# Fitting a two-helix minibinder to a bacterial GTP-binding protein

How can a pair of helices grip a surface that is part oil and part water-loving? This site on a GTP-binding protein from Bifidobacterium mixes greasy side chains with acidic ones and exposed strand backbone. A binder must cover the nonpolar patches without burying polar groups that have no partner.

Our 63-residue minibinder is edited step by step, and each design is compared with the running best. All structures and effects on binding are a model's predictions, presumably reasonable but not measured.

Target sequence: MFNVDDSELQNSELKKKLADSVAPAPAIFLNAQFESELTELDEADAREMLQDAGLEESGLDQLARVGFDILGLQTFLTAGEKEVRAWQIHKGWTAPQAAGVIHTDFEKGFIKAEVVSYDDFVDANGSMAKIKEEGKLRLEGKDYVMQDGDIVEFKFNVSKA

Starting binder: DFAATFERLMQEAIQRASREVTKRRGELSILEAIILLRRVLKRGFRRAAKRFLNIVFEELRRQ

Predicted starting complex, target first:
């Protein structure tokens, strides 16, 4: 990770030289003062500040994304009438393994997972009927490998736990 | 080790975001709650990344 000023951040040749010096490790460039100011803003103001600086994402957002990639971390979401939660799993985990993060009994009693992507969920305005009608609700078995950001409802046999 | 610290900080950010959104679950539609969760998560990951950097820099300074 490299802390650079705004002019250095726009210097593609300098960034390439620094990235080559640490290869094959990834290089991340950021302005520490700029990043500190971003963390204090709401999402709309932070996005505007990034756009005014000509950036697609903050250096801290890039660090988080790259760290998730290197460590093989991902998330899935569960949403019900009483709670909405996110859960951390490792890349390559199956649906039963993901269910086990919620409770160990859920892995043992796993029957199936009902899965929809975040984008498809939002595109349908959260309507399960529309998601099903469009063929976007997936019924997945125990061999399903979880994808990052899946919105999932697990079905269990609690008597077999 | 820095890998374990990174994973722990991100896990904590996830748990905090989940609690924050769940406190408001009854006030929101399921669509609004999911959108809010995604937004709160992104903010939480950014804060966790800042904490991670601070820990790394303090450890390197102590060397």
């Amino acid at each position: 990770m490299f802390n650079v000023d705004d002019s250095e951040l726009q210097n593609s040749e300098l960034k390439k030289k620094l990235a080559d010096s640490v290869a094959p490790a990834p290089a991340i460039f950021l302005n520490a003062q700029f990043e500190s100011e971003l963390t204090e803003l709401d999402e709309a103001d932070a996005r505007e500040m990034l756009q005014d600086a000509g950036l697609e994402e903050s250096g801290l957002d890039q660090l988080a994304r790259v760290g998730f990639d290197i460590l093989g971390l991902q998330t899935f979401l569960t949403a019900g009438e009483k709670e909405v939660r996110a859960w951390q799993i490792h890349k390559g985990w199956t649906a039963p393994q993901a269910a086990g993060v919620i409770h160990t009994d859920f892995e043992k009693g796993f029957i199936k997972a009902e899965v929809v992507s975040y984008d498809d969920f939002v595109d349908a305005n959260g309507s399960m009927a529309k998601i099903k009608e469009e063929g976007k609700l997936r019924l997945e078995g125990k061999d399903y490998v979880m994808q990052d950001g899946d919105i999932v409802e697990f079905k269990f046999n609690v008597s077999k736990a | 080790d820095f890998a374990a610290t990174f994973e722990r900080l991100m896990q904590e950010a996830i748990q905090r975001a989940s609690r924050e959104v769940t406190k408001r679950r009854g006030e929101l539609s399921i669509l609004e709650a999911i959108i809010l969760l995604r937004r709160v998560l992104k903010r939480g990951f950014r804060r966790a990344a800042k904490r991670f950097l601070n820990i790394v820099f303090e450890e390197l300074r102590r060397q």

## R38M and A49S

In the binder's second helix, Arg38 rests on target Tyr118, and Ala49 on target Leu60 and Leu63. Do R38M and A49S give better predicted affinity than the starting design has?

No, about equal. Met38 keeps Tyr118 and adds target Leu77, while Ser49 hydrogen-bonds to the Leu60 backbone. These new contacts bring no clear gain, so the starting design stays.

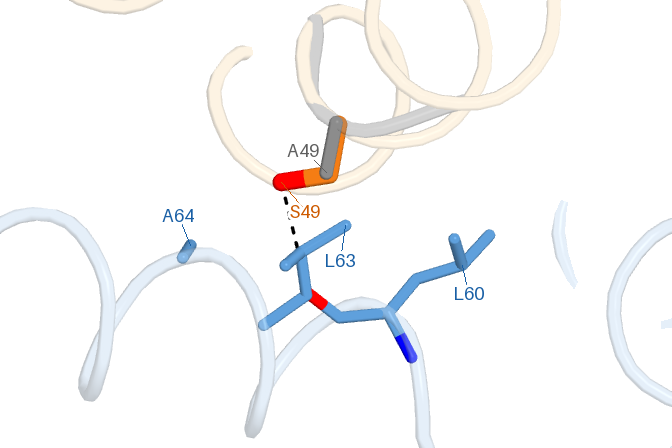
A49S beside target Leu60, Leu63 and Ala64, with the old side chain gray, the new one orange and target residues blue. The close-ups each come from a single predicted structure, whose polar contacts are dashed; a bond that most other predictions lack is treated as absent in the text.

## Q11N and F57K

Gln11, in the binder's first helix, leans on target Gln88, while Phe57 in the second has no lasting target contact. Is predicted binding preserved with Q11N and F57K?

Preserved and improved, making this the running best. Asn11 only grazes Gln88, and Lys57 stays clear. New hydrogen bonds join binder Glu7's backbone to Gln88 and binder Gln15 to target Arg85. The shorter amide may let the helix settle, but neither edit can be credited alone.

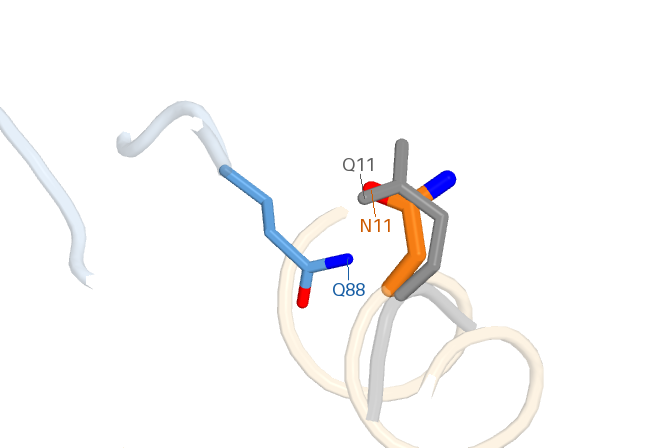
Q11N beside target Gln88.

## I14T and F52Y

Binder Ile14 lies against target strand residues Thr75, Ala86 and Gln88, and Phe52 brushes target Leu63. What happens to predicted affinity with I14T and F52Y?

It rises, and both edits carry forward. Thr14 meets target Ala86 and Trp87, Tyr52 remains peripheral, and binder Leu37 reaches target Leu77. A smaller, more polar residue may suit these strands, though the tyrosine could also contribute.

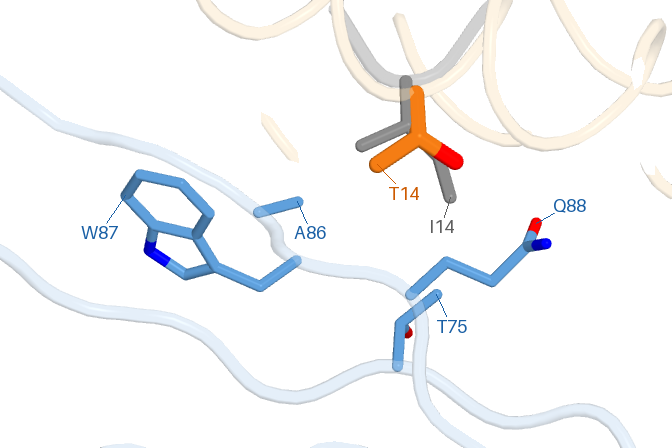
I14T with target Thr75, Ala86, Trp87 and Gln88.

## M10N and R46E

Binder Met10 covers target Ala64 and Phe68. Arg46 touches target Thr39 and Leu60 and forms a salt bridge with Asp61. Do M10N and R46E improve predicted affinity?

No, it is poorer. Asn10 leaves the greasy patch, Glu46 finds no steady partner, and binder Phe6 loses target Phe68 and Leu73. Both lost nonpolar cover and an acid placed near Asp61 are plausible costs.

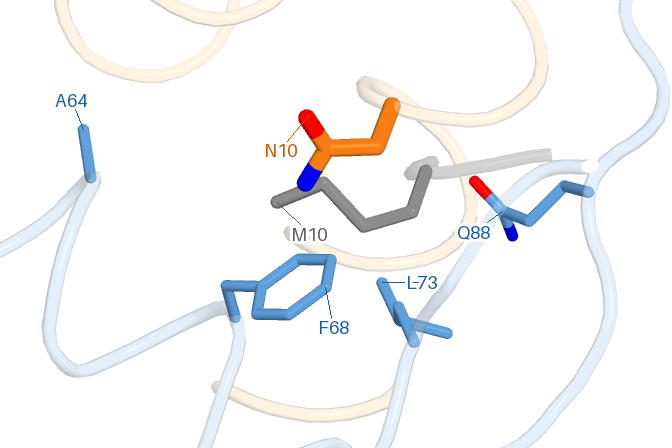
M10N with target Ala64, Phe68, Leu73 and Gln88.

## E7R and I35E

Binder Glu7 touches target Leu73 and hydrogen-bonds to His90 and, through its backbone, Gln88. Ile35 skims target Tyr118 and Val122. Does predicted binding survive E7R and I35E?

Yes, essentially unchanged, so the running best stands. Arg7 loses His90 but keeps the rest, and Glu35 stays at the margin. The His90 bond seems dispensable.

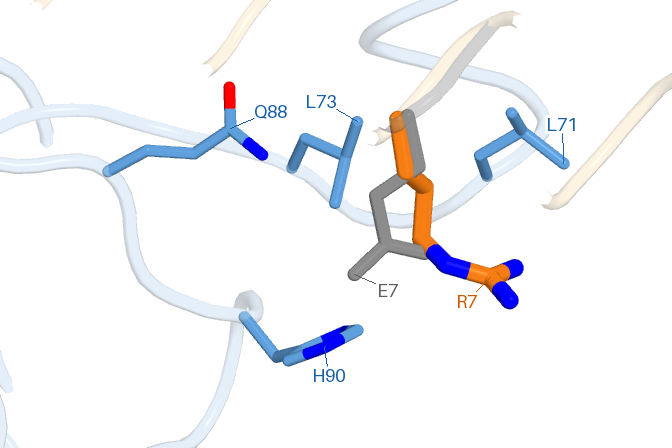
E7R with target Leu71, Leu73, Gln88 and His90.

## E7G and F45V

Binder Glu7 links target Leu73, Gln88 and His90, while Phe45 meets target Phe68. How does predicted affinity respond to E7G and F45V?

It falls sharply. Both new residues make only glancing contact, and binder Ala3, Phe6 and Met10 each lose ground. Glycine may loosen the first helix, and valine is probably too short to cover Phe68.

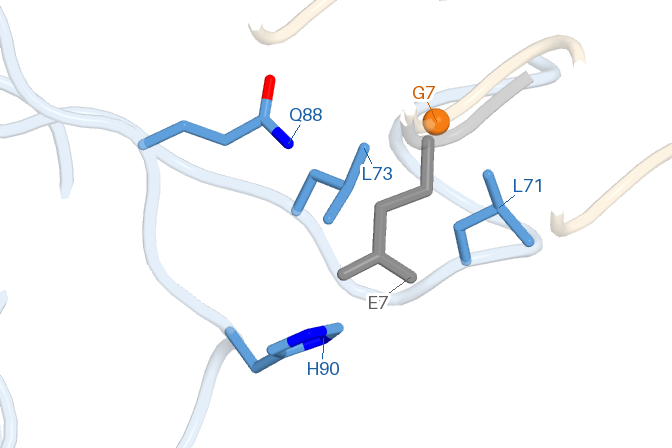
E7G with target Leu71, Leu73, Gln88 and His90.

## A49S and K50S

Binder Ala49 sits against target Leu60 and Leu63, and Lys50 against Leu60. Do A49S and K50S beat the running best in predicted affinity?

No, it is weaker. Both serines still touch Leu60, and Ser49 bonds to its backbone, so the contacts explain little. The earlier tolerance of A49S casts suspicion on K50S, or on having adjacent serines in a helix.

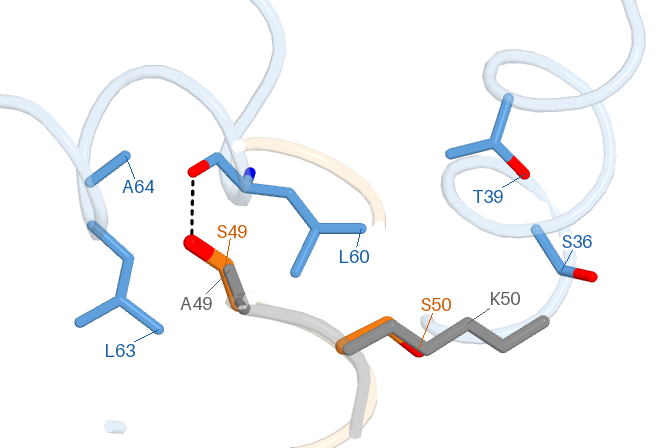
A49S and K50S with target Ser36, Thr39, Leu60, Leu63 and Ala64.

## E7S and R38M

Binder Glu7 contacts target Leu73, Gln88 and His90, and Arg38 now spans target Leu77 and Tyr118. Is predicted binding retained with E7S and R38M?

Yes, at about the same level, and neither edit is kept. Ser7 bonds to Gln88 through both side chain and backbone, while Met38 keeps arginine's partners. Position 38 seems to need reach more than charge.

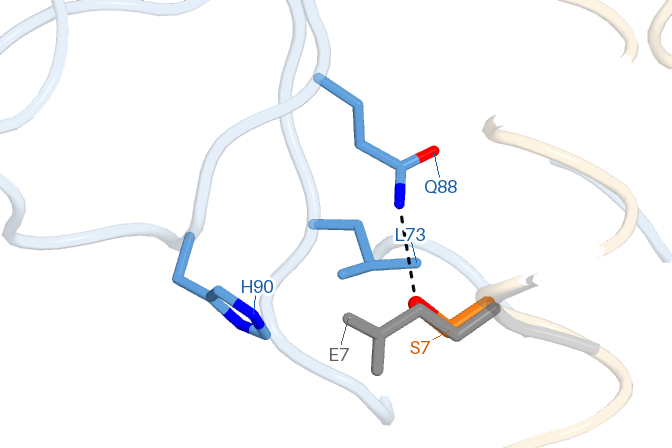
E7S with target Leu73, Gln88 and His90.

## R25Q and R39N

Binder Arg25 lies along the target's Gly80–Glu83 loop, bonding to the Gly80 backbone. Arg39 pairs with target Glu43. What do R25Q and R39N do to predicted affinity?

It drops. Gln25 keeps the Gly80 bond and adds one to target Val84, but leaves Glu81 and Lys82. Asn39 loses the salt bridge, and binder Thr22 loses its bond to Val84. These acidic surroundings probably favor long, positive side chains.

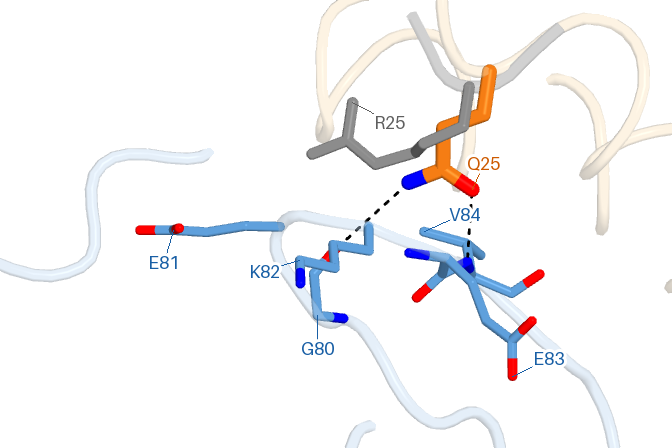
R25Q with target Gly80, Glu81, Lys82, Glu83 and Val84.

## M10R and K42E

Binder Met10 rests on target Ala64 and Phe68, and Lys42 only brushes target Asp61. Do M10R and K42E strengthen predicted binding?

No, they weaken it. Arg10 hydrogen-bonds to target Thr75 and Gln88, but binder Ala3 and Phe6 lose nonpolar contacts. Glu42 has no steady partner. Polar bonds may be poor compensation for disturbed packing, and Asp61 may repel the new acid.

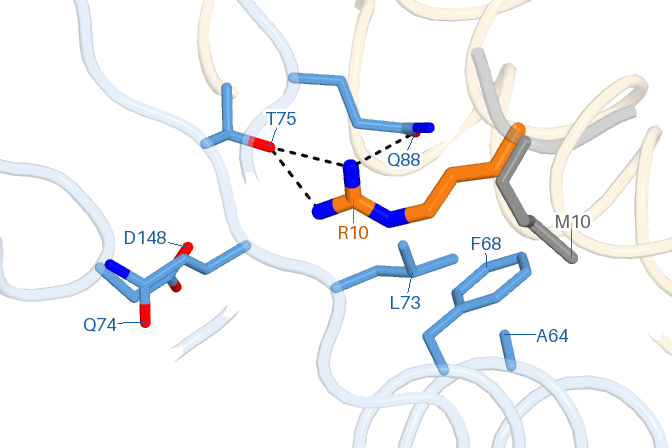
M10R with target Ala64, Phe68, Leu73, Gln74, Thr75, Gln88 and Asp148.

## I34E and R46K

Binder Ile34 nestles among target Leu77, Ala79, Val84, Tyr118, Phe121 and Ile151, while Arg46 pairs with target Asp61. Is predicted binding preserved with I34E and R46K?

No, it is greatly reduced. Glu34 retains only Ala79 and Phe121, whereas Lys46 keeps the salt bridge but loses target Thr39. Forcing a charge into a hydrophobic pocket is the likelier cause, though it is not isolated here.

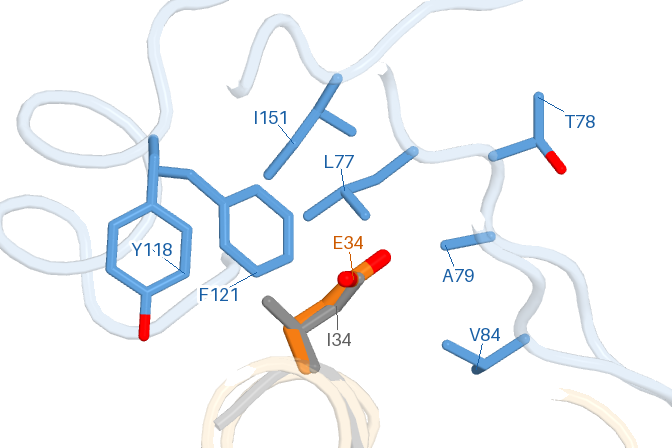
I34E with target Leu77, Thr78, Ala79, Val84, Tyr118, Phe121 and Ile151.

## S18W and R46N

Binder Ser18 touches target Arg85 and hydrogen-bonds to the Ala86 backbone, and Arg46 bridges to target Asp61. Where does predicted affinity go with S18W and R46N?

Steeply down. Trp18 trades the Ala86 bond for one to target Glu83, and Asn46 offers Asp61 only a neutral hydrogen bond. Binder Ala3, Phe6 and Glu7 also lose contacts, suggesting that the bulky ring displaces the first helix.

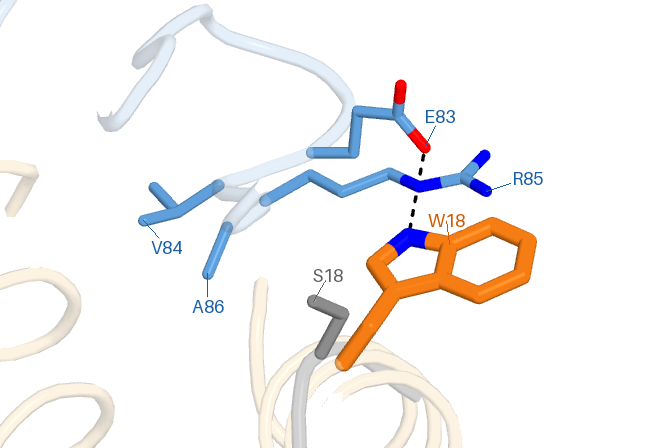
S18W with target Glu83, Val84, Arg85 and Ala86.

## A3L and R46L

Binder Ala3 touches target Leu71, and Arg46 contacts target Thr39, Leu60 and Asp61. Do A3L and R46L yield better predicted affinity?

No, poorer. Leu3 finds no extra partner, and Leu46 sits against Asp61 without balancing its charge. The lost salt bridge is a reasonable suspect.

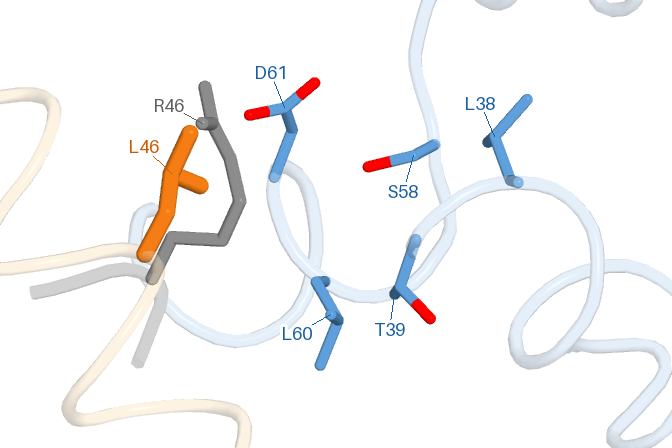
R46L with target Leu38, Thr39, Ser58, Leu60 and Asp61.

## D1S and I30M

Binder Asp1 has no persistent target contact, while Ile30 touches target Ala79 and Phe121. Does predicted binding hold up with D1S and I30M?

It improves, giving a new running best. Met30 keeps both partners and reaches target Gly80, while Ser1 stays free. Flexible methionine may fit this edge better, although removing an acid could also help against an acidic target.

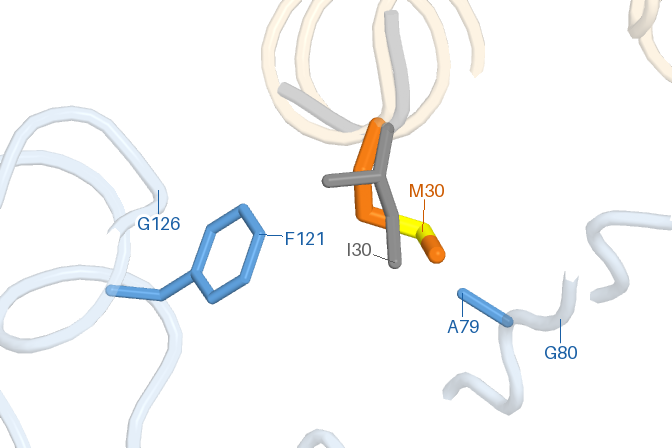
I30M with target Ala79, Gly80, Phe121 and Gly126.

## F45R and A49S

Binder Phe45 meets target Phe68, and Ala49 meets target Leu60 and Leu63. What happens to predicted affinity with F45R and A49S?

It holds steady, and the running best stays. Arg45 still lies against Phe68 and bonds to target Thr75, while Ser49 bonds to the target's Leu60 and Ala64 backbone. Arginine's long stem apparently can substitute for the ring.

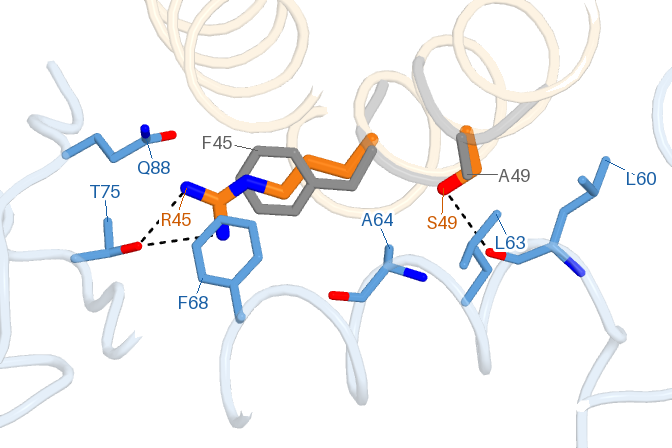
F45R and A49S with target Leu60, Leu63, Ala64, Phe68, Thr75 and Gln88.

## R38M and A49S on the updated binder

Binder Arg38 lies across target Leu77 and Tyr118, and Ala49 across target Leu60 and Leu63. Do R38M and A49S raise predicted affinity in this background?

No, it is about equal, and neither is adopted. Met38 keeps the same partners, and Ser49 again bonds to Leu60's backbone. That bond may merely repay the cost of shedding water.

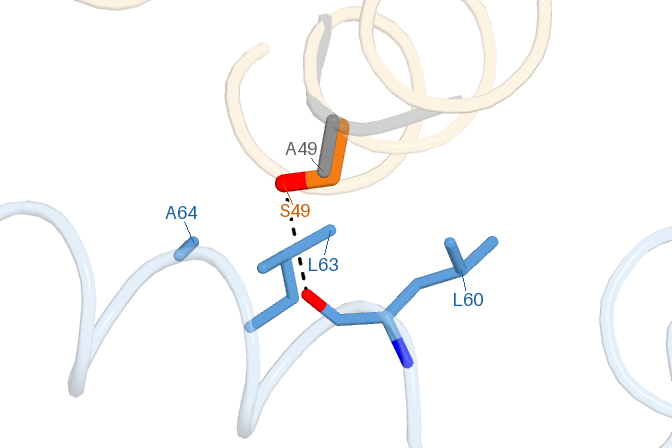
A49S with target Leu60, Leu63 and Ala64.

## What this target wants

The overall best design carries D1S, Q11N, I14T, I30M, F52Y and F57K. It is predicted to bind far better than the start, with a confidently modelled interface.

Final binder: SFAATFERLMNEATQRASREVTKRRGELSMLEAIILLRRVLKRGFRRAAKRYLNIVKEELRRQ

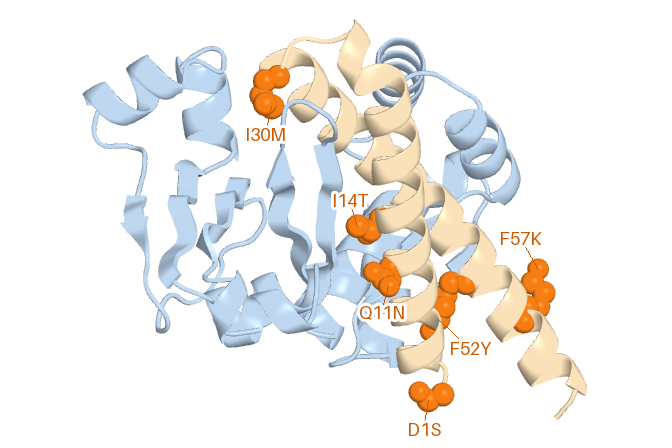
The final complex, with the target pale blue, the binder pale orange and the changed side chains as orange spheres.

Because edits came in pairs, preferences at single positions are inferences. The predictions favor nonpolar binder residues on two patches: Phe6 and Met10 around target Phe68, and Met30, Leu31 and Ile34 around target Phe121. Along the target's strands, they favor compact polar residues such as binder Asn11, Thr14 and Ser18.

They also favor arginines at binder positions 25, 39 and 46, facing the target's acidic loop, Glu43 and Asp61. Every design replacing Arg46 fares worse, even with lysine. Positions 38 and 45 appear to accept long side chains, charged or not, while position 7 tolerates arginine or serine.

The predictions argue against charge at binder position 34, polar residues at 10, bulk at 18, glycine at 7, a short side chain at 45 and adjacent serines at 49 and 50.